The target was the biotin carboxyl carrier protein of bacterial acetyl-CoA carboxylase.

Target sequence: MNLKEIKEILELLKGSDVTELEVARGDNRLKVRRGSVAEVRPAAAAPPPPPPAPAKEAAPKPNVKEIVSPIVGTFYRAPAPDAAPFVEVGARVTKGQVLCIVEAMKIMNQIESDASGTVAAILVENAQPVAYGQPLFHIALD

Starting minibinder sequence: GPPRYRPATPRERLIHRLAMEMIGEMHDLIMAADAPLSRRTFERILARFLKRVPKRDRKEFREQMELNLAAMNAHYRREAAARAAQ

Predicted structure:
């Protein structure tokens, strides 16, 4: 279990009421039990930071379709390290067009647009972890 | 960096389908109860799905479902808080 994986798990737990999480990987086993968040604390701290808000508007506008992650995983903008991204902001997309990959359990889940329109925003940076229901794209509808 | 895409094997497709089915069931229960999914209910669902997961993949499947449980409950709480603020 490496430090990056541990940090990712802890970040997910900060916004939840999970009091005990057990994660096993290979020969390693991580068990986290919390009455309160067990991070290095200065006194008085503690509320989880708000979810990182890259200054984005949470509420979709009437003509915008929000594409969300269906599973916890890692967001990738391209099919390979040496390939161009699937889409860029301003790109025209059609329903069923692949926008990104969310990798989970070593499976590359292609995330398709639910609608035809124009990519208005890409809300996650390449190689960043994503959570269930986390917005990934805004598609401005025709 | 980004991974190199390849087609999923039949085993990988099975595991992915089971994960998505379980996530869907957890979602439906959260919405029906209008409450976060309890540990007890999660373990009950997980036990049922693990019977269909190949034995060698069960640890990773549980790990993934634990992450999704935490994320789904957190997502629900954020949505509920947003509704209360309107």
């Amino acid at each position: 279990m490496n430090l990056k994986e541990i940090k990712e798990i802890l970040e997910l737990l900060k916004g939840s009421d999970v009091t005990e999480l057990e994660v096993a990987r290979g020969d390693n086993r991580l068990k986290v039990r919390r009455g309160s968040v067990a991070e290095v604390r200065p006194a008085a701290a503690a509320p989880p930071p708000p979810p990182p808000a890259p200054a984005k508007e949470a509420a979709p506008k009437p003509n915008v379709k929000e594409i969300v992650s269906p599973i916890v995983g890692t967001f990738y903008r391209a099919p390979a390290p040496d390939a161009a991204p699937f889409v860029e902001v301003g790109a025209r997309v059609t329903k069923g067009q692949v926008l990104c990959i969310v990798e989970a359990m070593k499976i590359m889940n292609q995330i398709e647009s639910d609608a035809s329109g124009t990519v208005a925003a890409i809300l996650v940076e390449n190689a960043q972890p994503v959570a269930y229901g986390q917005p990934l794209f805004h598609i401005a509808l025709d | 960096g980004p991974p190199r895409y390849r087609p999923a094997t039949p085993r990988e497709r099975l595991i992915h389908r089971l994960a998505m089915e379980m996530i869907g069931e957890m979602h439906d229960l959260i919405m029906a109860a209008d409450a976060p999914l309890s540990r007890r209910t999660f373990e009950r669902i997980l036990a049922r799905f693990l019977k269909r997961v190949p034995k060698r993949d069960r640890k990773e499947f549980r790990e993934q479902m634990e992450l999704n449980l935490a994320a789904m409950n957190a997502h629900y709480r954020r949505e509920a808080a947003a509704r209360a603020a309107q």

All structures and binding effects described here were predicted by computation, and none was measured in a laboratory.

## Variant 1: H16Q

H16Q, in the binder's first helix, was computed to be favorable and became the working design. Like histidine, glutamine lay against target I107 and N109 and hydrogen-bonded to N109. The pose shifted, bringing binder I15 onto target I107 and taking binder H75 away from target Y132 and G133. The flexible amide may have allowed a better fit while preserving the hydrogen bond.

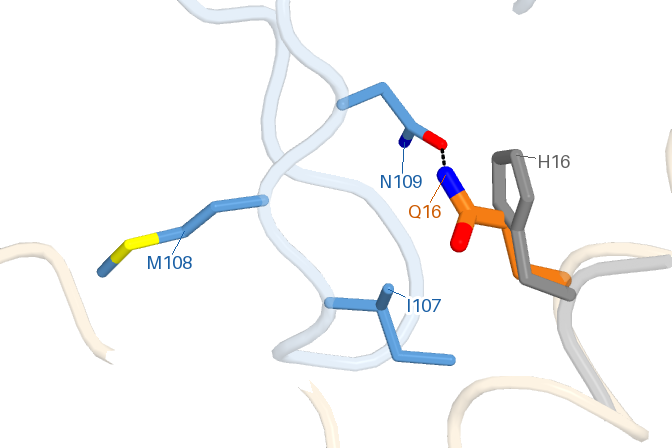
H16Q beside target I107, M108 and N109, with the old side chain gray, the new one orange and the target's residues blue. In every panel, a dashed line is a polar contact in that particular model; a bond that most other predictions lack is treated as absent in the text.

## Variant 2: R4Y

In the binder's N-terminal loop, R4Y was computed to be unfavorable and was dropped. Arginine had touched target A80 and formed a salt bridge with target D82. Tyrosine kept the former contact and reached target P81, but the salt bridge disappeared and the pose shifted. A rigid ring may have suited this spot less well than a flexible polar chain.

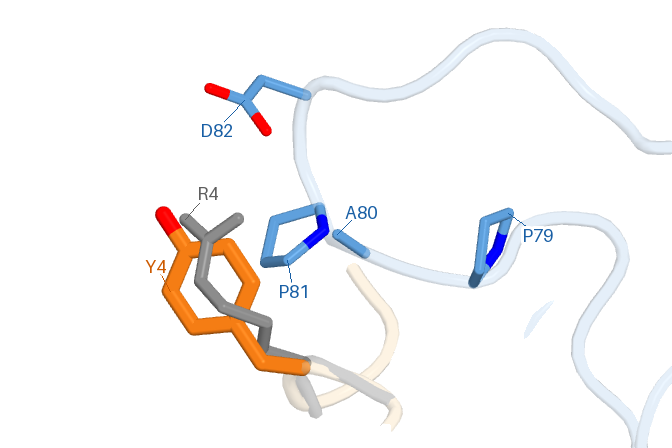
R4Y near target P79, A80, P81 and D82, with the old binder laid onto the new pose.

## Variant 3: P3F/E12Y/E60I

The prediction for P3F/E12Y/E60I was strongly unfavorable. In the working design, loop residue P3 rested against target Y76 and M108, E12 in the first helix against target I107, and E60 in the third helix against target M105. The variant could not be placed reliably on the target. The new aromatic rings may have crowded the interface, but no single substitution could be blamed.

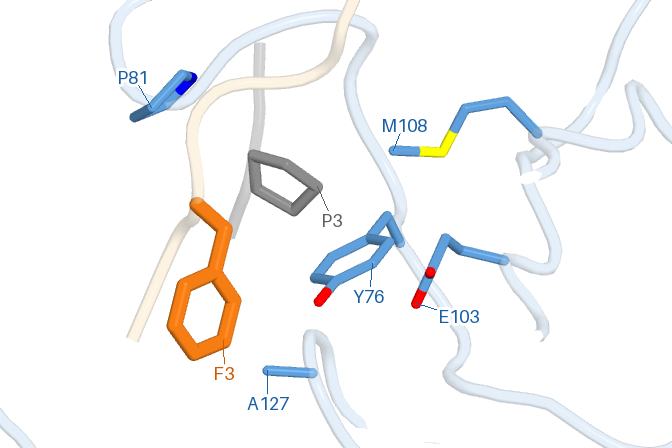
P3F with target Y76, P81, E103 and M108.

## Variant 4: E60V

E60V was computed to be about neutral and was not kept. Valine touched target M105 just as glutamate had, and binder H75 regained target Y132. The contact with methionine apparently did not need a charged side chain.

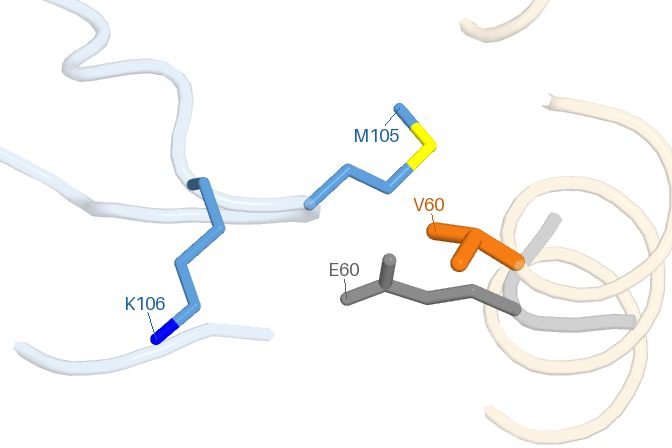
E60V beside target M105 and K106.

## Variant 5: R6K/N68A

R6K/N68A came out as strongly unfavorable in the calculation. Loop residue R6 had only grazed target K106 and M108, whereas N68, in the third helix, had lain against target V72 and hydrogen-bonded to its backbone. No dependable binding arrangement emerged. Losing the asparagine amide was a plausible cause, although R6K was not tested separately.

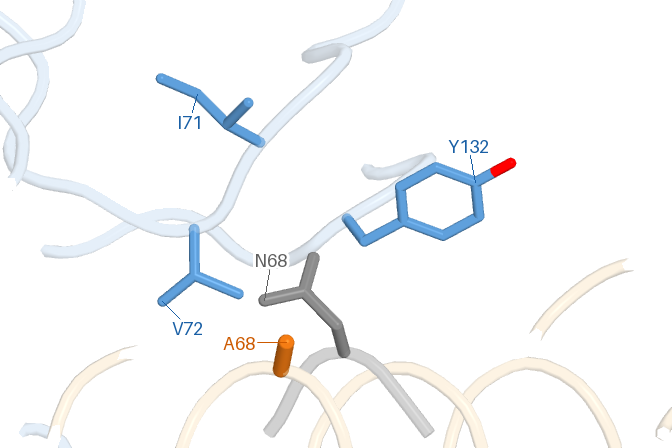
N68A near target I71, V72 and Y132.

## Variant 6: Y5L/Q64M

Together, Y5L/Q64M were computed to be strongly unfavorable. At loop position 5, leucine preserved the backbone-to-backbone hydrogen bond with target P79 and the contacts with P79, I101 and M108, but no longer reached Q110. In the third helix, methionine stayed against target M105 while giving up glutamine's hydrogen bond to the target V72 backbone. These changes did not establish which substitution was responsible.

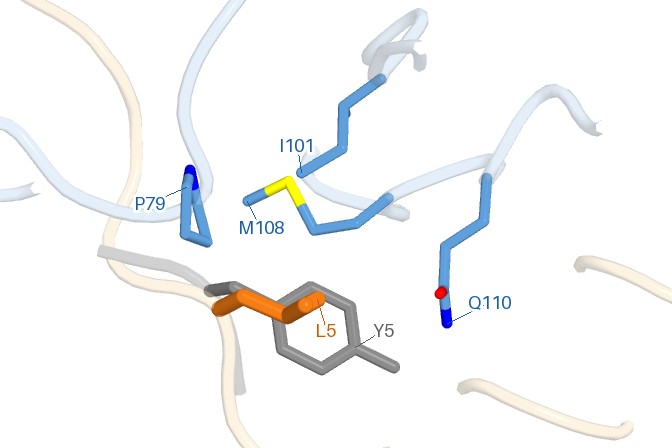
Y5L among target P79, I101, M108 and Q110.

## Variant 7: R4E/A71K

R4E/A71K was also predicted to be strongly unfavorable, and its placement on the target was uncertain. Glutamate replaced the arginine that had paired with target D82, possibly turning attraction into repulsion. Lysine put a long, charged chain in the third helix where alanine had just brushed target V72, A131 and Y132. Either could have disrupted the fit.

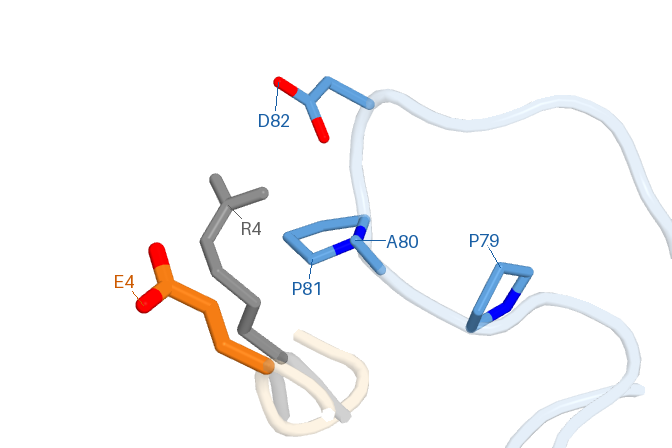
R4E near target P79, A80, P81 and D82, with the variant laid onto the earlier design's pose.

## Variant 8: L67I

The computed effect of L67I, in the third helix, was unfavorable. Leucine had contacted target P48 and V72. Isoleucine retained only V72, though binder H75 picked up target Y132. The two side chains are the same size, so shape may have mattered, but the contacts offered no firm explanation.

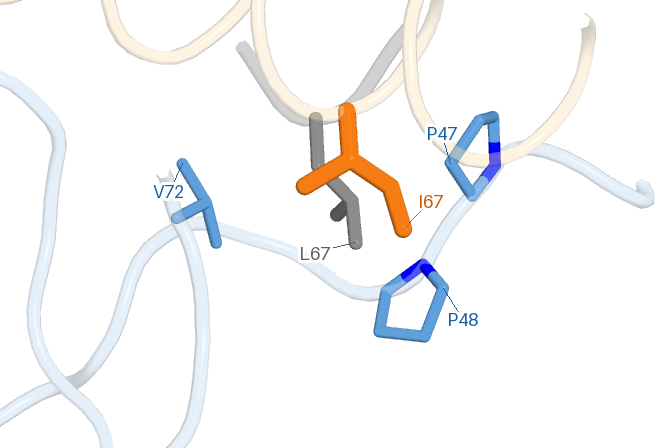
L67I with target P47, P48 and V72.

## Variant 9: A19H

A19H, in the first helix, made essentially no computed difference and was set aside. Alanine had scarcely reached target I71 and M105, while histidine settled against both. Binder F61 gained target M105, and binder H75 gained target Y132 and G133. However, binder Q16 and N68 packed less closely with target N109 and V72, respectively, so gains and losses may have cancelled.

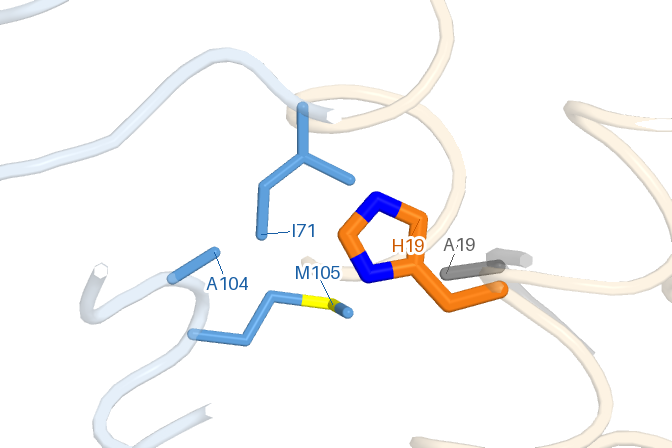
A19H beside target I71, A104 and M105.

## Variant 10: E12V/Q64R/N68S

E12V/Q64R/N68S was computed to be strongly unfavorable, with no trustworthy model of the complex. Binder E12 had touched target I107, and binder Q64 and N68 had both hydrogen-bonded to the target V72 backbone. Replacing both amides, one with a bulky cation and one with a short hydroxyl side chain, may have unsettled the third helix.

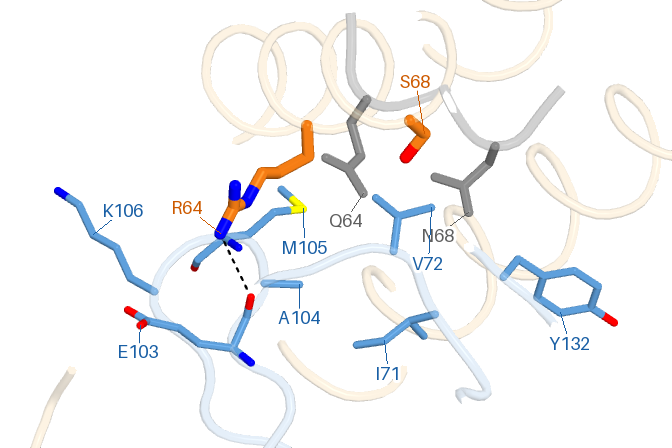
Q64R and N68S near target I71, V72, A104, M105 and Y132.

## Variant 11: P3G/Y5M

For P3G/Y5M, the prediction was again strongly unfavorable. Glycine lost proline's packing with target Y76 and M108, leaving only glancing contacts. Methionine kept the backbone hydrogen bond to target P79 and touched P79, I101 and Q110, but not M108. The binder's loop thus lost its hold on target M108, and glycine probably made it floppier too.

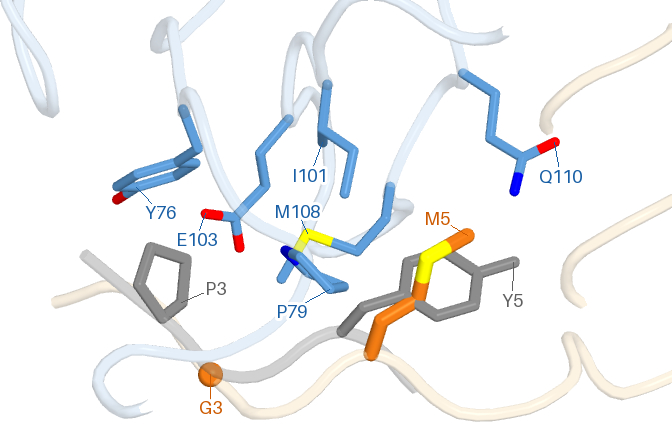
P3G and Y5M with target Y76, P79, I101, M108 and Q110.

## Variant 12: P2W/I15V

P2W/I15V was computed to be unfavorable. At the start of the binder's loop, tryptophan kept proline's contacts with target Y76 and P81, added A78, A80 and N126, and hydrogen-bonded to the A78 backbone. In the first helix, the smaller valine still touched target M105 and I107. The contacts did not explain the result, and a larger footprint was no guarantee of better predicted binding.

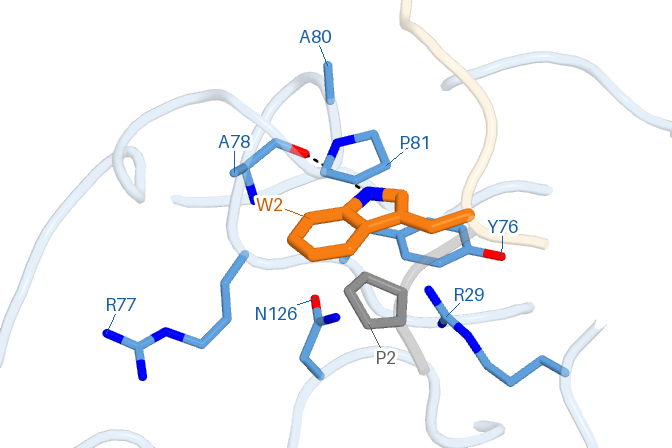
P2W near target Y76, A78, A80, P81 and N126.

## Variant 13: E60Q

E60Q was predicted to be roughly neutral, so the working design stood. Glutamine preserved the contact with target M105. As with valine, removing the charge at this binder position mattered little.

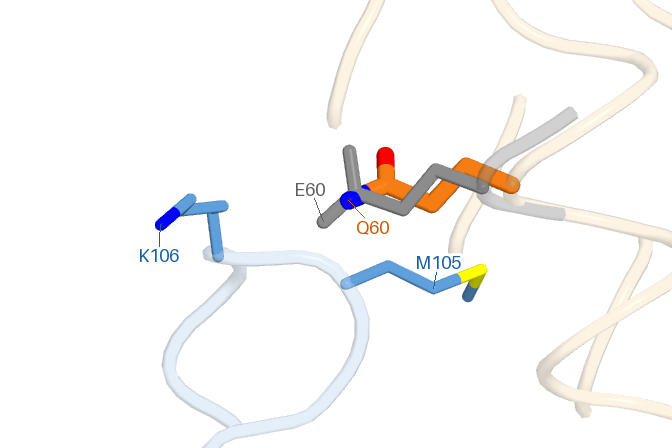
E60Q beside target M105 and K106.

## Variant 14: R39Q/Q64L/A71S

R39Q/Q64L/A71S was computed to be favorable, and all three substitutions entered the working design. Position 39, in the second helix, had no lasting target contact before or after. L64 gave up the hydrogen bond to the target V72 backbone but lay against target A104 as well as M105, a nonpolar surface suited to leucine. S71 made a new hydrogen bond to the target Y132 backbone, and binder H75 regained that residue. Both the packing and the hydrogen bond could have helped, but neither was isolated.

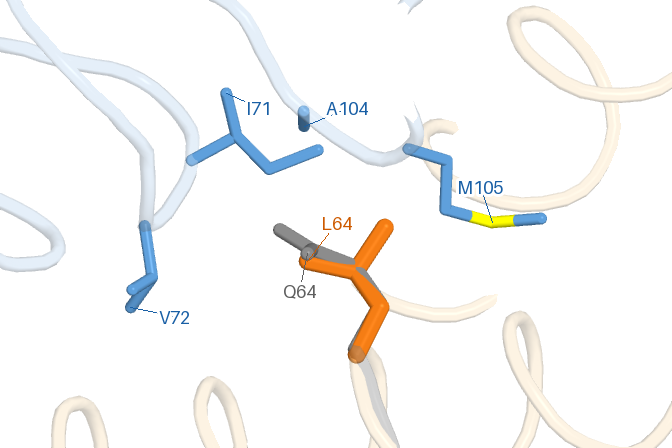
Q64L near target I71, V72, A104 and M105, with the old binder laid onto the new pose.

## Variant 15: A8L/A19L

The calculation rated A8L/A19L favorable, and the pair was carried forward. Loop residue A8 had made no persistent target contact, whereas leucine reached target I107. L19 nestled against target I71 and M105, although binder M20 lost target P70. The leucines probably covered hydrophobic surface that alanine was too short to reach, but their separate contributions were unknown.

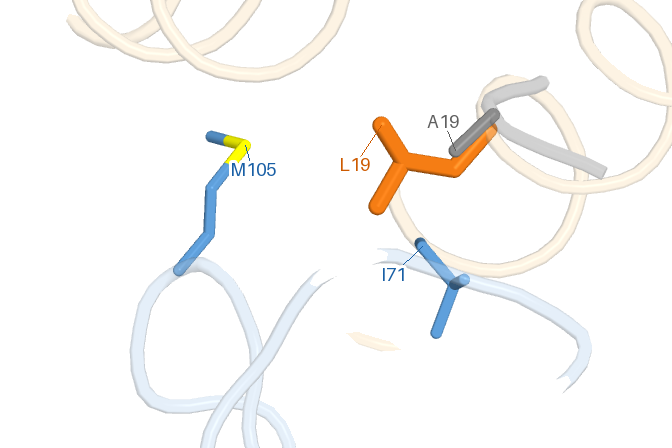
A19L beside target I71 and M105.

## Variant 16: Y5L/Q16Y/L64Q

Y5L/Q16Y/L64Q was computed to be about neutral and was not adopted. L5 kept the backbone hydrogen bond to target P79 but lost target M108. Y16 touched target I107 and N109 without glutamine's hydrogen bond. Q64 traded contact with target A104 for its former hydrogen bond to the V72 backbone. Opposing effects may have balanced, and leucine at position 5 was evidently tolerable in this setting.

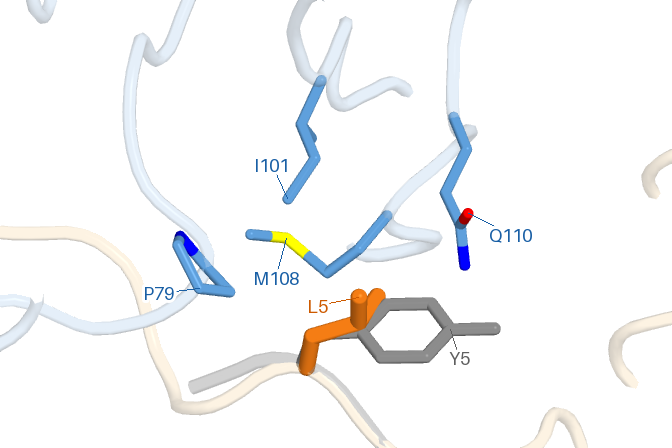
Y5L among target P79, I101, M108 and Q110.

## Variant 17: E12I/L67R/N68D

The computed outcome of E12I/L67R/N68D was strongly unfavorable. Local contacts changed little: I12 touched target I107, R67 skimmed target V72, and D68 still hydrogen-bonded to the V72 backbone. The pose shifted, however. Binder R6 gained target K106 and a hydrogen bond to the M105 backbone, while binder R4 lost target A80 and D82, and binder Y5 lost its hydrogen bond to target P79. New charges near target V72 may have displaced the binder and loosened its loop.

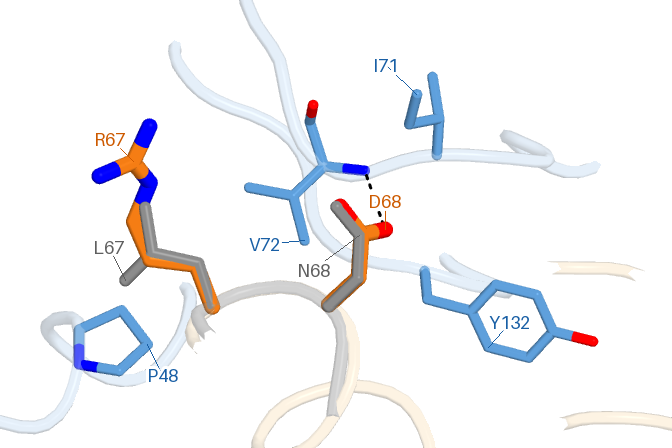
L67R and N68D near target P48, I71, V72 and Y132, with the old binder laid onto the new pose.

## Variant 18: P2M/R4Q/L67V

P2M/R4Q/L67V left predicted binding about unchanged and was not retained. M2 kept target P81 but lost Y76, and Q4 made only faint contacts, with no salt bridge to target D82. V67 sat more closely against target V72 than leucine had in the working design. The salt bridge therefore seemed dispensable, at least in this combination.

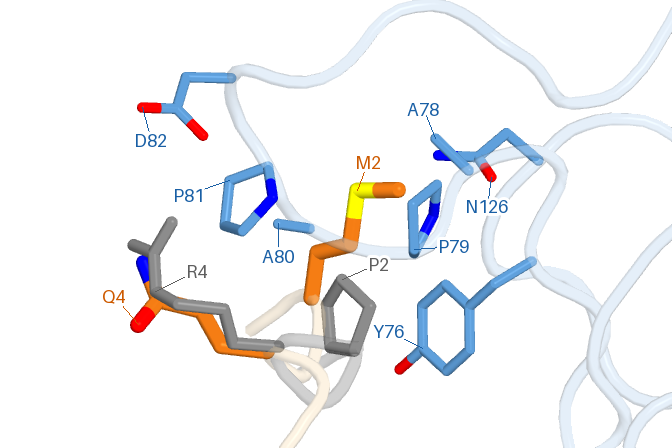
P2M and R4Q with target Y76, P79, A80, P81 and D82.

## Variant 19: N68E

On its own, N68E was computed to be strongly unfavorable. Glutamate kept the contact and backbone hydrogen bond with target V72 and also touched target I71, so no lost contact accounted for the result. Sheltering a charge from water against these nonpolar residues may have been costly. Unlike asparagine's amide, a carboxylate also cannot donate a hydrogen bond.

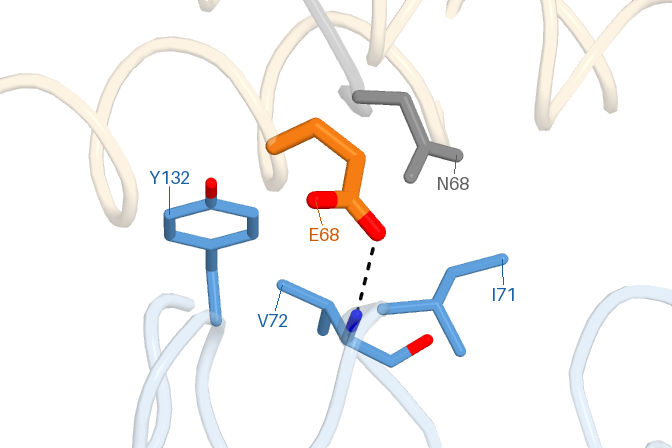
N68E near target I71, V72 and Y132.

## The final design

The best design was variant 15, carrying A8L/H16Q/A19L/R39Q/Q64L/A71S. Its predicted binding was far better than that of the starting design, and its interface was modelled with confidence.

Final sequence: GPPRYRPLTPRERLIQRLLMEMIGEMHDLIMAADAPLSQRTFERILARFLKRVPKRDRKEFRELMELNLASMNAHYRREAAARAAQ

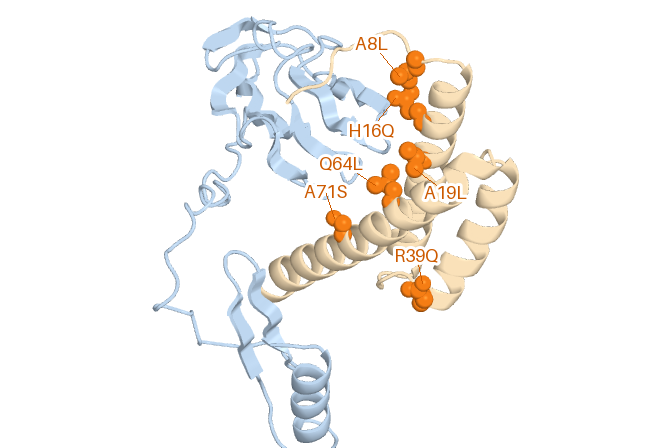
The final complex, with the target pale blue, the binder pale orange and the side chains that differ from the start as orange spheres.

## What the target wants from a binder

The predictions favored nonpolar coverage of target I71, A104, M105 and I107. Binder L8, I15, L19 and L64 supplied it, while I23, M72 and H75 covered target Y132. Among the polar contacts, the predictions favored glutamine at binder position 16 for target N109 and asparagine at 68 for the target V72 backbone. Serine at 71, bonded to the target Y132 backbone, belonged to a favorable combination.

In the binder's loop, the best model used P2 and P3 against target Y76, P3 and Y5 against target M108, and the Y5 backbone against target P79. Position 4 suited arginine, with glutamine tolerated in one combination. Position 60 accepted glutamate, glutamine or valine.

The predictions argued most consistently against replacing N68: every variant that did so was strongly unfavorable, although only N68E was tested alone. They also disfavored R4Y and L67I individually, and combinations that replaced P3 or E12 or put a new charge at 64, 67 or 71.